Interviewer: What surface does this nanobody cover on its target, a response regulator from Myxococcia?

Designer: It covers the N-terminal stretch, an acidic helix end and the C-terminal helix, mainly through CDR2 and CDR3. All structures and binding outcomes here are computational, predicted by a model rather than measured.

Interviewer: The target sequence is: MPTTSDSSCSVLVVEDAVSAGSTLARLLREDGYEVEVVLDGEAAMHRLARAPTPDVLVTDYRLPRADGLEVATFGRRLHPDLGVVMVTSYPEVIARIAPRADVPTVMLSKPLIYAELTRVLEAMSARLLAPA

The starting nanobody, numbered sequentially, is: QVKLEESGGGSVQTGGSLRLTCAASGRTSSIIIVGWFRQAPGKEREFVSGITVKHGVTGYADSVKGRFTISRDNAKNTVDLQMNSLKPEDTAIYYCAASKRILRRPYTEAFDYWGQGTQVTVSS

A model of the two together, with the target as the first chain:
Amino acid sequence: MPTTSDSSCSVLVVEDAVSAGSTLARLLREDGYEVEVVLDGEAAMHRLARAPTPDVLVTDYRLPRADGLEVATFGRRLHPDLGVVMVTSYPEVIARIAPRADVPTVMLSKPLIYAELTRVLEAMSARLLAPA
Amino acid sequence: QVKLEESGGGSVQTGGSLRLTCAASGRTSSIIIVGWFRQAPGKEREFVSGITVKHGVTGYADSVKGRFTISRDNAKNTVDLQMNSLKPEDTAIYYCAASKRILRRPYTEAFDYWGQGTQVTVSS
């Protein structure tokens, strides 16, 4: 039988600004998500390779040591059902990466509006509400 | 603590409709998802439909898609299940349930609060 933590939607947040990552994690936890925060793309890829697998990746496009696209591509190859939310200050980046067939990603622009993030996360979680 | 009360159950003929209502009271601000489950005699309790409180995102079991519609009224703290095109196979006790978490899967064990259930009977 699945445990309580096994049932929860889990989010991996990749954010190099410690204060911003901590604030986002607190808000998401208050909204019912299990949340982990890592500071760079290398840490994110290491975490994605370990069980239990996060359900959703929330990442900035620009990260130290690896870009968000690299992290998302890595994660999606390991876990085809991984939800990906990518956040960018550069709306032209959205146009460049949107047609890539191997990384279908929801893109949000900075500044991140929390209600837009939670709307996207709930929509991604809905594809997981069906019985196994 | 949260209390859930179901209403709207009853008997109808095949092809009929019923509307179930789940009323939540108490510390309802902690509720993230409201769902409906059902249990037919001799069977395990199964997920029927769910809705998120904040953005109203819905999910349905395959057996009820297109026939049942879940909706919420945050002002009244109620969640409704409109059941159309009812079949004898829909006969069951229907339970309202609520979770304090966003769920990957609507397992029974993941729901924190339960109503007492309301009987729905669909005759031939």
């Amino acid at each position: 039988m699945p445990t309580t933590s096994d049932s929860s939607c889990s989010v991996l947040v990749v954010e190099d600004a410690v204060s911003a990552g901590s604030t986002l994690a607190r808000l998401l936890r208050e909204d019912g998500y299990e949340v982990e925060v890592v500071l760079d793309g290398e840490a994110a890829m290491h975490r994605l390779a370990r069980a239990p697998t996060p359900d959703v990746l929330v990442t900035d496009y620009r990260l130290p040591r690896a870009d968000g696209l690299e992290v998302a591509t890595f994660g999606r190859r390991l876990h085809p059902d991984l939800g990906v939310v990518m956040v960018t200050s550069y709306p032209e980046v959205i146009a460049r990466i949107a047609p890539r067939a191997d990384v279908p990603t929801v893109m949000l622009s900075k500044p991140l509006i929390y209600a837009e993030l939670t709307r996207v996360l709930e929509a991604m979680s809905a594809r997981l509400l069906a019985p196994a | 603590q949260v209390k859930l009360e179901e209403s709207g159950g009853g008997s109808v003929q095949t092809g009929g409709s019923l509307r179930l209502t789940c009323a939540a009271s108490g510390r309802t601000s902690s509720i993230i998802i409201v769902g409906w489950f059902r249990q037919a005699p001799g069977k395990e309790r199964e997920f029927v439909s769910g809705i998120t409180v904040k953005h109203g995102v819905t999910g349905y079991a395959d057996s009820v898609k297109g026939r049942f519609t879940i909706s919420r009224d945050n002002a009244k703290n109620t969640v409704d299940l409109q059941m159309n095109s009812l079949k004898p196979e829909d006969t069951a006790i229907y339970y309202c349930a609520a979770s304090k978490r966003i769920l990957r899967r609507p397992y029974t064990e993941a729901f924190d609060y339960w109503g007492q259930g309301t009987q729905v009977t669909v005759s031939s």

What would you expect from threonine 28 to isoleucine, in CDR1, where the threonine has no steady target contact?

Designer: Probably no change in binding. Isoleucine finds no partner either, so its extra hydrophobic surface likely goes unused.

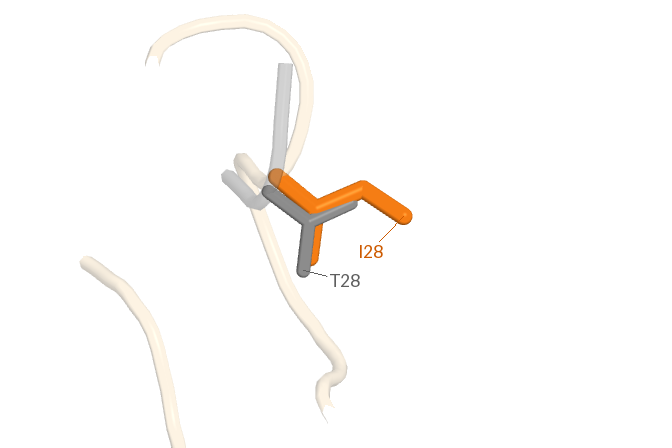
Threonine 28 to isoleucine, with no target residue near enough to draw; close-ups show old side chains gray, new ones orange and target residues blue. Throughout, dashed lines are the polar contacts of just the one model drawn; a bond that most other predictions lack is treated as absent in the text.

Interviewer: In CDR3, Arg104 bonds to the target's backbone from Asp6 to Ser8, salt-bridges Asp55 and rests against Leu128. Is binding looser after arginine 104 to serine?

Designer: Yes, much looser in the prediction, with no convincing placement. Serine may be too small to fill the site.

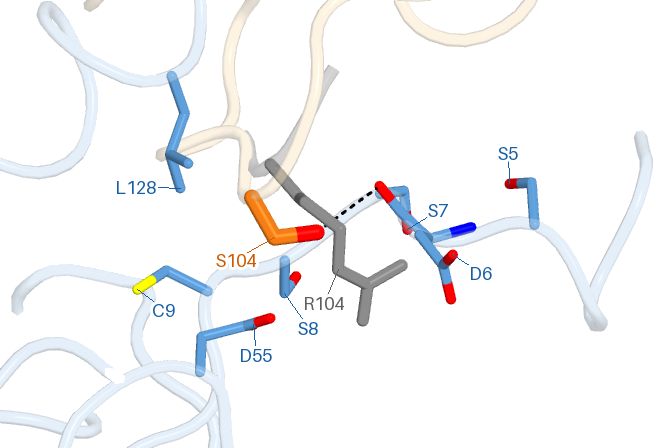
Arginine 104 to serine, with target Ser7, Asp55 and Leu128.

Interviewer: What happens with arginine 101 to lysine? This CDR3 arginine hydrogen-bonds to the target's Ser8 and Thr4 backbone.

Designer: Predicted binding is roughly unchanged. Lysine instead salt-bridges the target's Glu34, apparently an even trade. The baseline, our best design so far, stays.

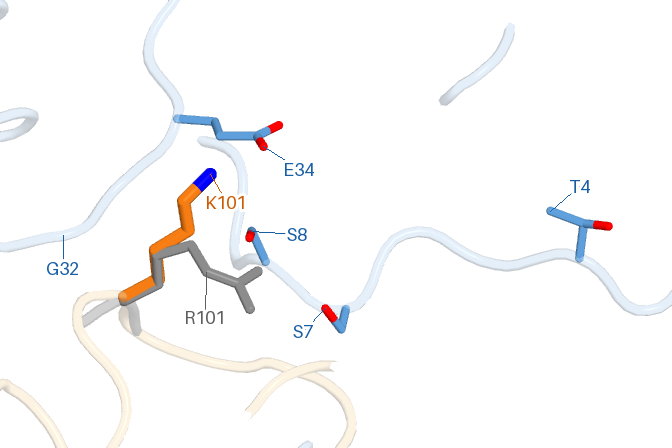
Arginine 101 to lysine, with target Thr4, Ser8 and Glu34.

Interviewer: What about arginine 104 to threonine, again replacing the partner of the target's Asp55?

Designer: It probably strengthens binding, and becomes the baseline. Threonine gives up the salt bridge but nestles against the target's Cys9, Asp55, Ser125 and Leu128, with backbone bonds to Ser7 and Leu129. Its methyl group, which serine lacks, suggests that a snug fit matters more than charge.

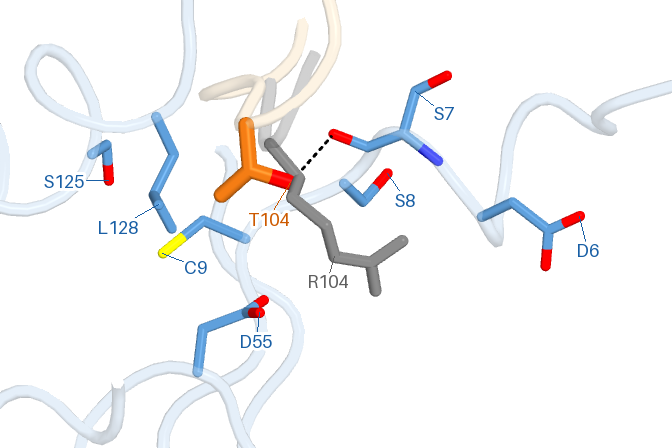
Arginine 104 to threonine, with target Cys9, Asp55, Ser125 and Leu128.

Interviewer: CDR3's Ile102 pairs its backbone with the target's Cys9 and Gly32 and lies against Tyr33 and Glu122. Does isoleucine 102 to arginine loosen binding?

Designer: Yes, the predicted loss is large, and no reliable complex emerges. A long, charged side chain likely fits this partly hydrophobic site poorly.

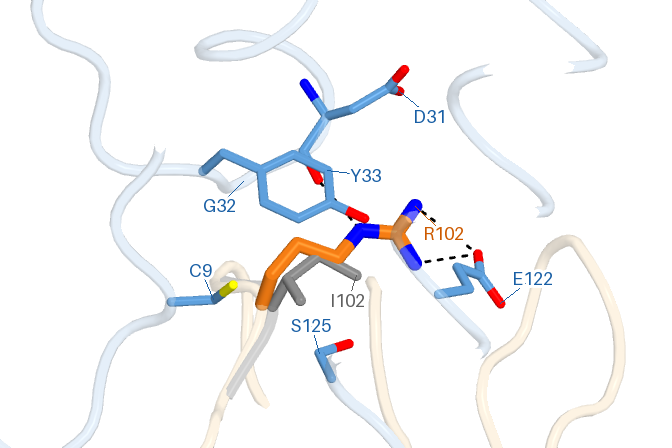
Isoleucine 102 to arginine, with target Cys9, Gly32 and Tyr33.

Interviewer: What happens with arginine 101 to tyrosine plus arginine 105 to asparagine? The first contacts the target's Thr4; the second, also in CDR3, grazes Asp6, Ser7 and Leu129.

Designer: Predicted binding gets far weaker, with no settled position. Losing positive charge near an acidic surface might contribute, but neither replacement can be singled out.

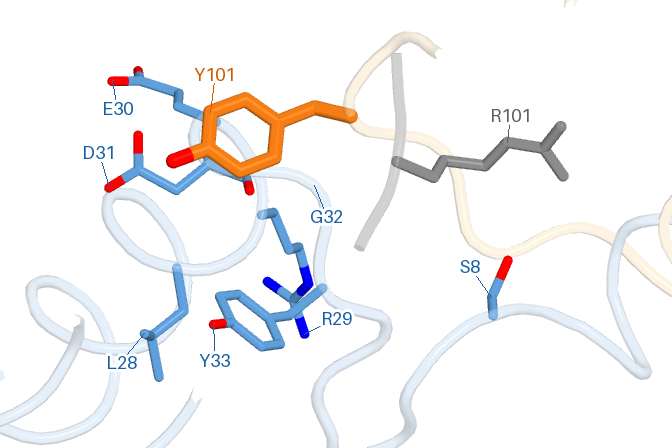
Arginine 101 to tyrosine, overlaid on the baseline's pose, with target Ser8, Asp31 and Tyr33.

Interviewer: What would you expect from arginine 105 to phenylalanine alone, at that lightly touching position?

Designer: Probably much weaker binding, as the model cannot place this variant reliably. The arginine's faint contacts don't explain that; its charge or its influence on loop shape may matter.

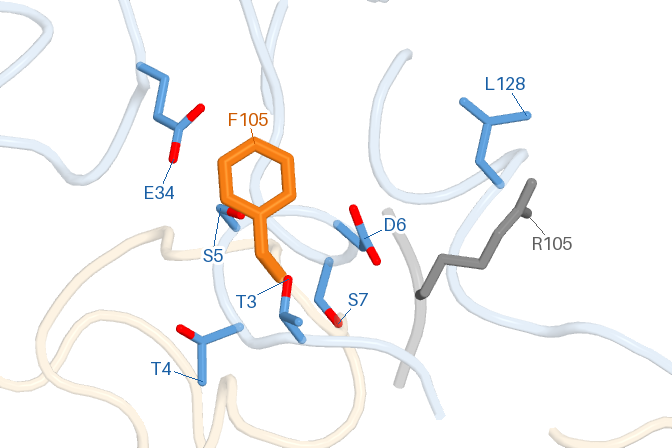
Arginine 105 to phenylalanine, overlaid on the baseline's pose, with target Asp6, Ser7 and Leu128.

Interviewer: In CDR2, Lys54 salt-bridges the target's Asp31. Is the grip looser after lysine 54 to leucine?

Designer: Yes, far looser by prediction, with no dependable arrangement. Leucine cannot pair with a carboxylate, so an anchor is presumably lost.

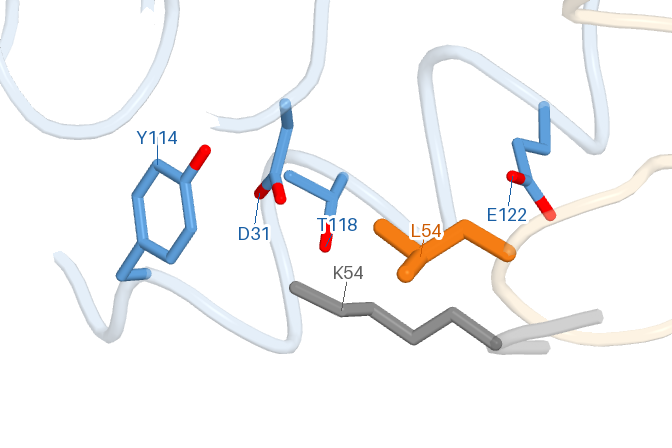
Lysine 54 to leucine, with target Asp31, Thr118 and Glu122.

Interviewer: Also in CDR2, Val57 leans on the target's Glu122 and Thr58 skims Ala126. What happens with valine 57 to leucine plus threonine 58 to tyrosine?

Designer: Modelled binding weakens. Leucine additionally reaches the target's Ala123 and tyrosine brushes Leu129, but the binder's Arg101 and Thr104 lose hydrogen bonds to Thr4 and Leu129, respectively. The combined bulk may shift the nanobody.

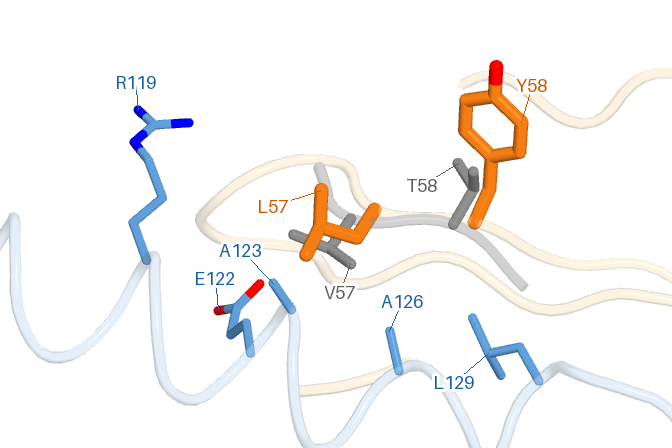
Valine 57 to leucine and threonine 58 to tyrosine, with target Glu122, Ala123 and Leu129.

Interviewer: What would you expect from tyrosine 107 to asparagine, where the CDR3 ring rests on the target's Pro2?

Designer: Probably little change, so the baseline stands. Asparagine hydrogen-bonds to the target's Ser7, while the binder's Thr104 loses its backbone bond to Leu129. The ring seems dispensable.

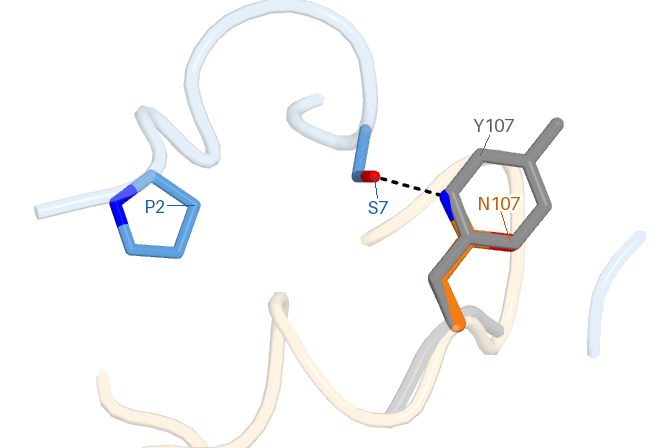
Tyrosine 107 to asparagine, with target Pro2 and Ser7.

Interviewer: Does arginine 101 to lysine with isoleucine 102 to valine loosen binding? The old residues touch the target's Thr4 and the Cys9 and Tyr33 patch, respectively.

Designer: Yes, greatly, the model predicts, finding no trustworthy complex. Lysine alone is tolerated in the starting design, so suspicion falls on valine underfilling the site, though it is never tried alone.

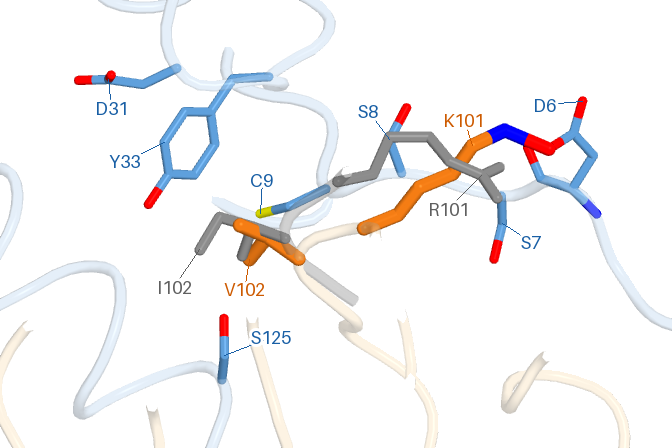
Isoleucine 102 to valine and arginine 101 to lysine, with target Ser8, Cys9 and Tyr33.

Interviewer: CDR1's Ile32 sits against the target's Asp31. What happens with isoleucine 32 to lysine?

Designer: Predicted binding improves, and the baseline takes this replacement. Lysine keeps that contact and hydrogen-bonds to the target's Glu30 backbone. An amine plausibly suits this acidic helix end better than a hydrocarbon does.

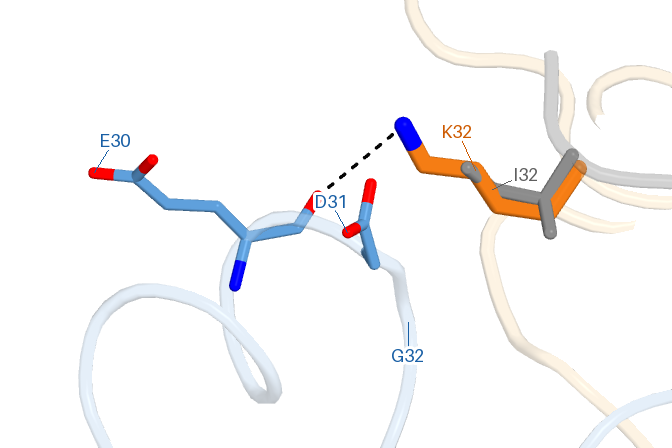
Isoleucine 32 to lysine, with target Glu30, Asp31 and Gly32.

Interviewer: What would you expect from lysine 32 to leucine with histidine 55 to valine? The lysine has those contacts, and CDR2's His55 hydrogen-bonds to the target's Thr118, Arg119 and Glu122.

Designer: Probably far weaker binding, with no credible placement. Neither new side chain can hydrogen-bond, a likely cause, but their shares are unknown.

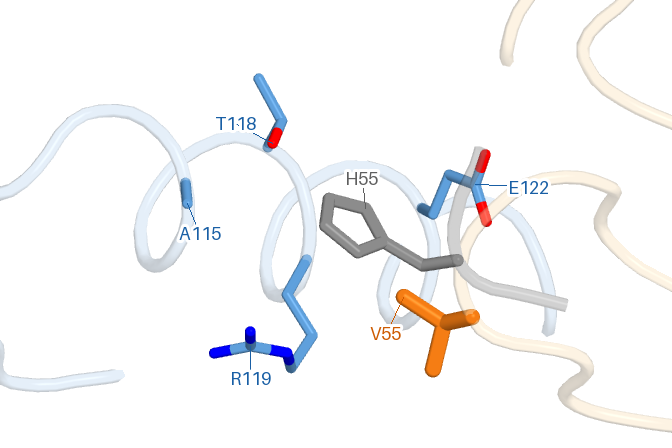
Histidine 55 to valine, with target Thr118, Arg119 and Glu122.

Interviewer: Arg101 now just brushes the target's Ser8 and Gly32, while Thr104 sits between Cys9 and Leu128. Is binding looser after arginine 101 to tyrosine with threonine 104 to isoleucine?

Designer: Yes, much looser in the model. The loop lands elsewhere, with tyrosine on the target's Ile113 and isoleucine among Ala20, Leu24, Leu112 and Tyr114. Either larger hydrophobic group could be disrupting the original fit.

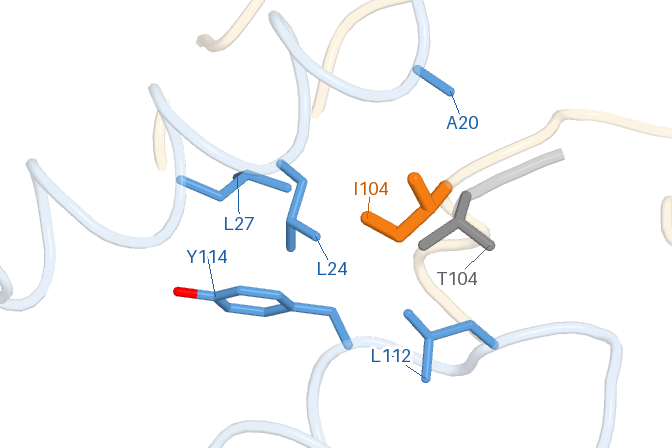
Threonine 104 to isoleucine, with the old binder overlaid on the new pose, near target Leu24, Leu112 and Tyr114.

Interviewer: What happens with threonine 104 to valine, in that same site, plus glutamate 109 to arginine, where the CDR3 glutamate grazes the target's Pro2 and Thr4?

Designer: Computed binding improves, and both enter the baseline. Valine keeps the packing and backbone pairing with the target's Ser7, while arginine only skims Met1 and Thr3. Valine offers threonine's shape without a hydroxyl to bury, which may help, but the charge reversal could contribute too.

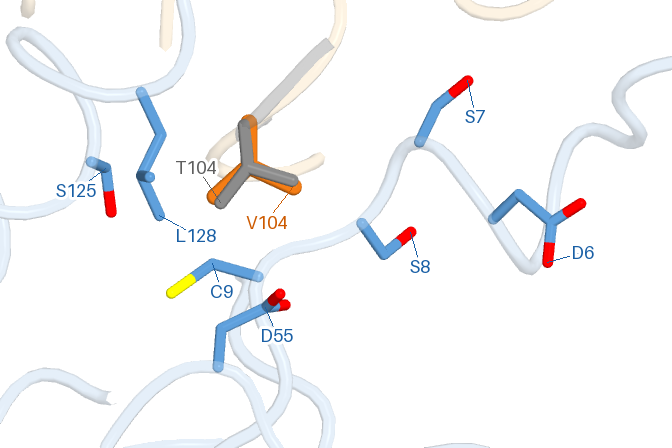
Threonine 104 to valine, with target Cys9, Asp55, Ser125 and Leu128.

Interviewer: What would you expect from valine 104 to histidine, where valine touches the target's Cys9, Asp55, Ser125 and Leu128?

Designer: Probably weaker binding. Histidine hydrogen-bonds to Asp55 but loses the packing against Cys9 and Ser125, suggesting that the ring fits less snugly.

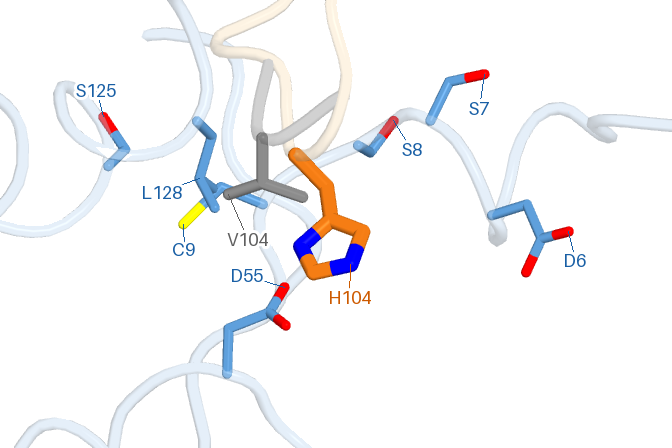
Valine 104 to histidine, with target Cys9, Asp55 and Ser125.

Interviewer: CDR3's Leu103 lies against the target's Ser7. Does leucine 103 to asparagine loosen binding?

Designer: Yes, a large loss is predicted. Asparagine makes only glancing contacts, including the target's Ser7, Cys9 and Leu129. Leucine may steady the loop, though the contacts hardly explain so big an effect.

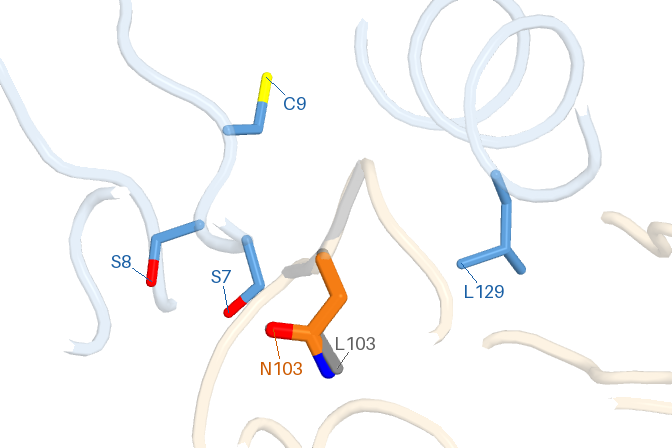
Leucine 103 to asparagine, with target Ser7, Cys9 and Leu129.

Interviewer: Which design comes out best overall?

Designer: The one combining isoleucine 32 to lysine, arginine 104 to valine and glutamate 109 to arginine. It is predicted to bind far better than the start, with a confidently modelled interface.

Its sequence is: QVKLEESGGGSVQTGGSLRLTCAASGRTSSIKIVGWFRQAPGKEREFVSGITVKHGVTGYADSVKGRFTISRDNAKNTVDLQMNSLKPEDTAIYYCAASKRILVRPYTRAFDYWGQGTQVTVSS

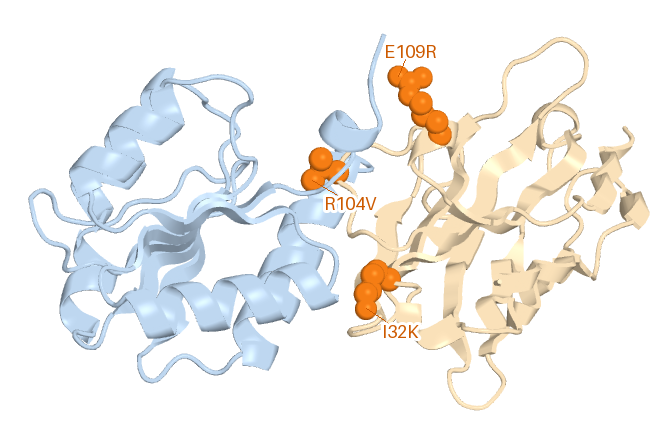
The final complex, target pale blue and binder pale orange, with side chains that differ from the start as orange spheres.

Interviewer: So what does this target want from a binder?

Designer: In CDR3, the predictions favor Ile102 against the target's Cys9 and Tyr33, Leu103 on Ser7, and a compact, branched valine or threonine at binder position 104, beside Ser125 and Leu128. Backbone bonds hold this segment to the target. They also favor Lys32 and Lys54 facing the target's Glu30 and Asp31, and the retained Thr52 and His55 hydrogen-bond to its C-terminal helix.

On the binder, they disfavor serine or histidine at 104, arginine at 102, asparagine at 103, leucine at 54 and phenylalanine at 105. Tyrosine at 101 and extra bulk at 57 and 58 look risky too, though those appear only in paired replacements.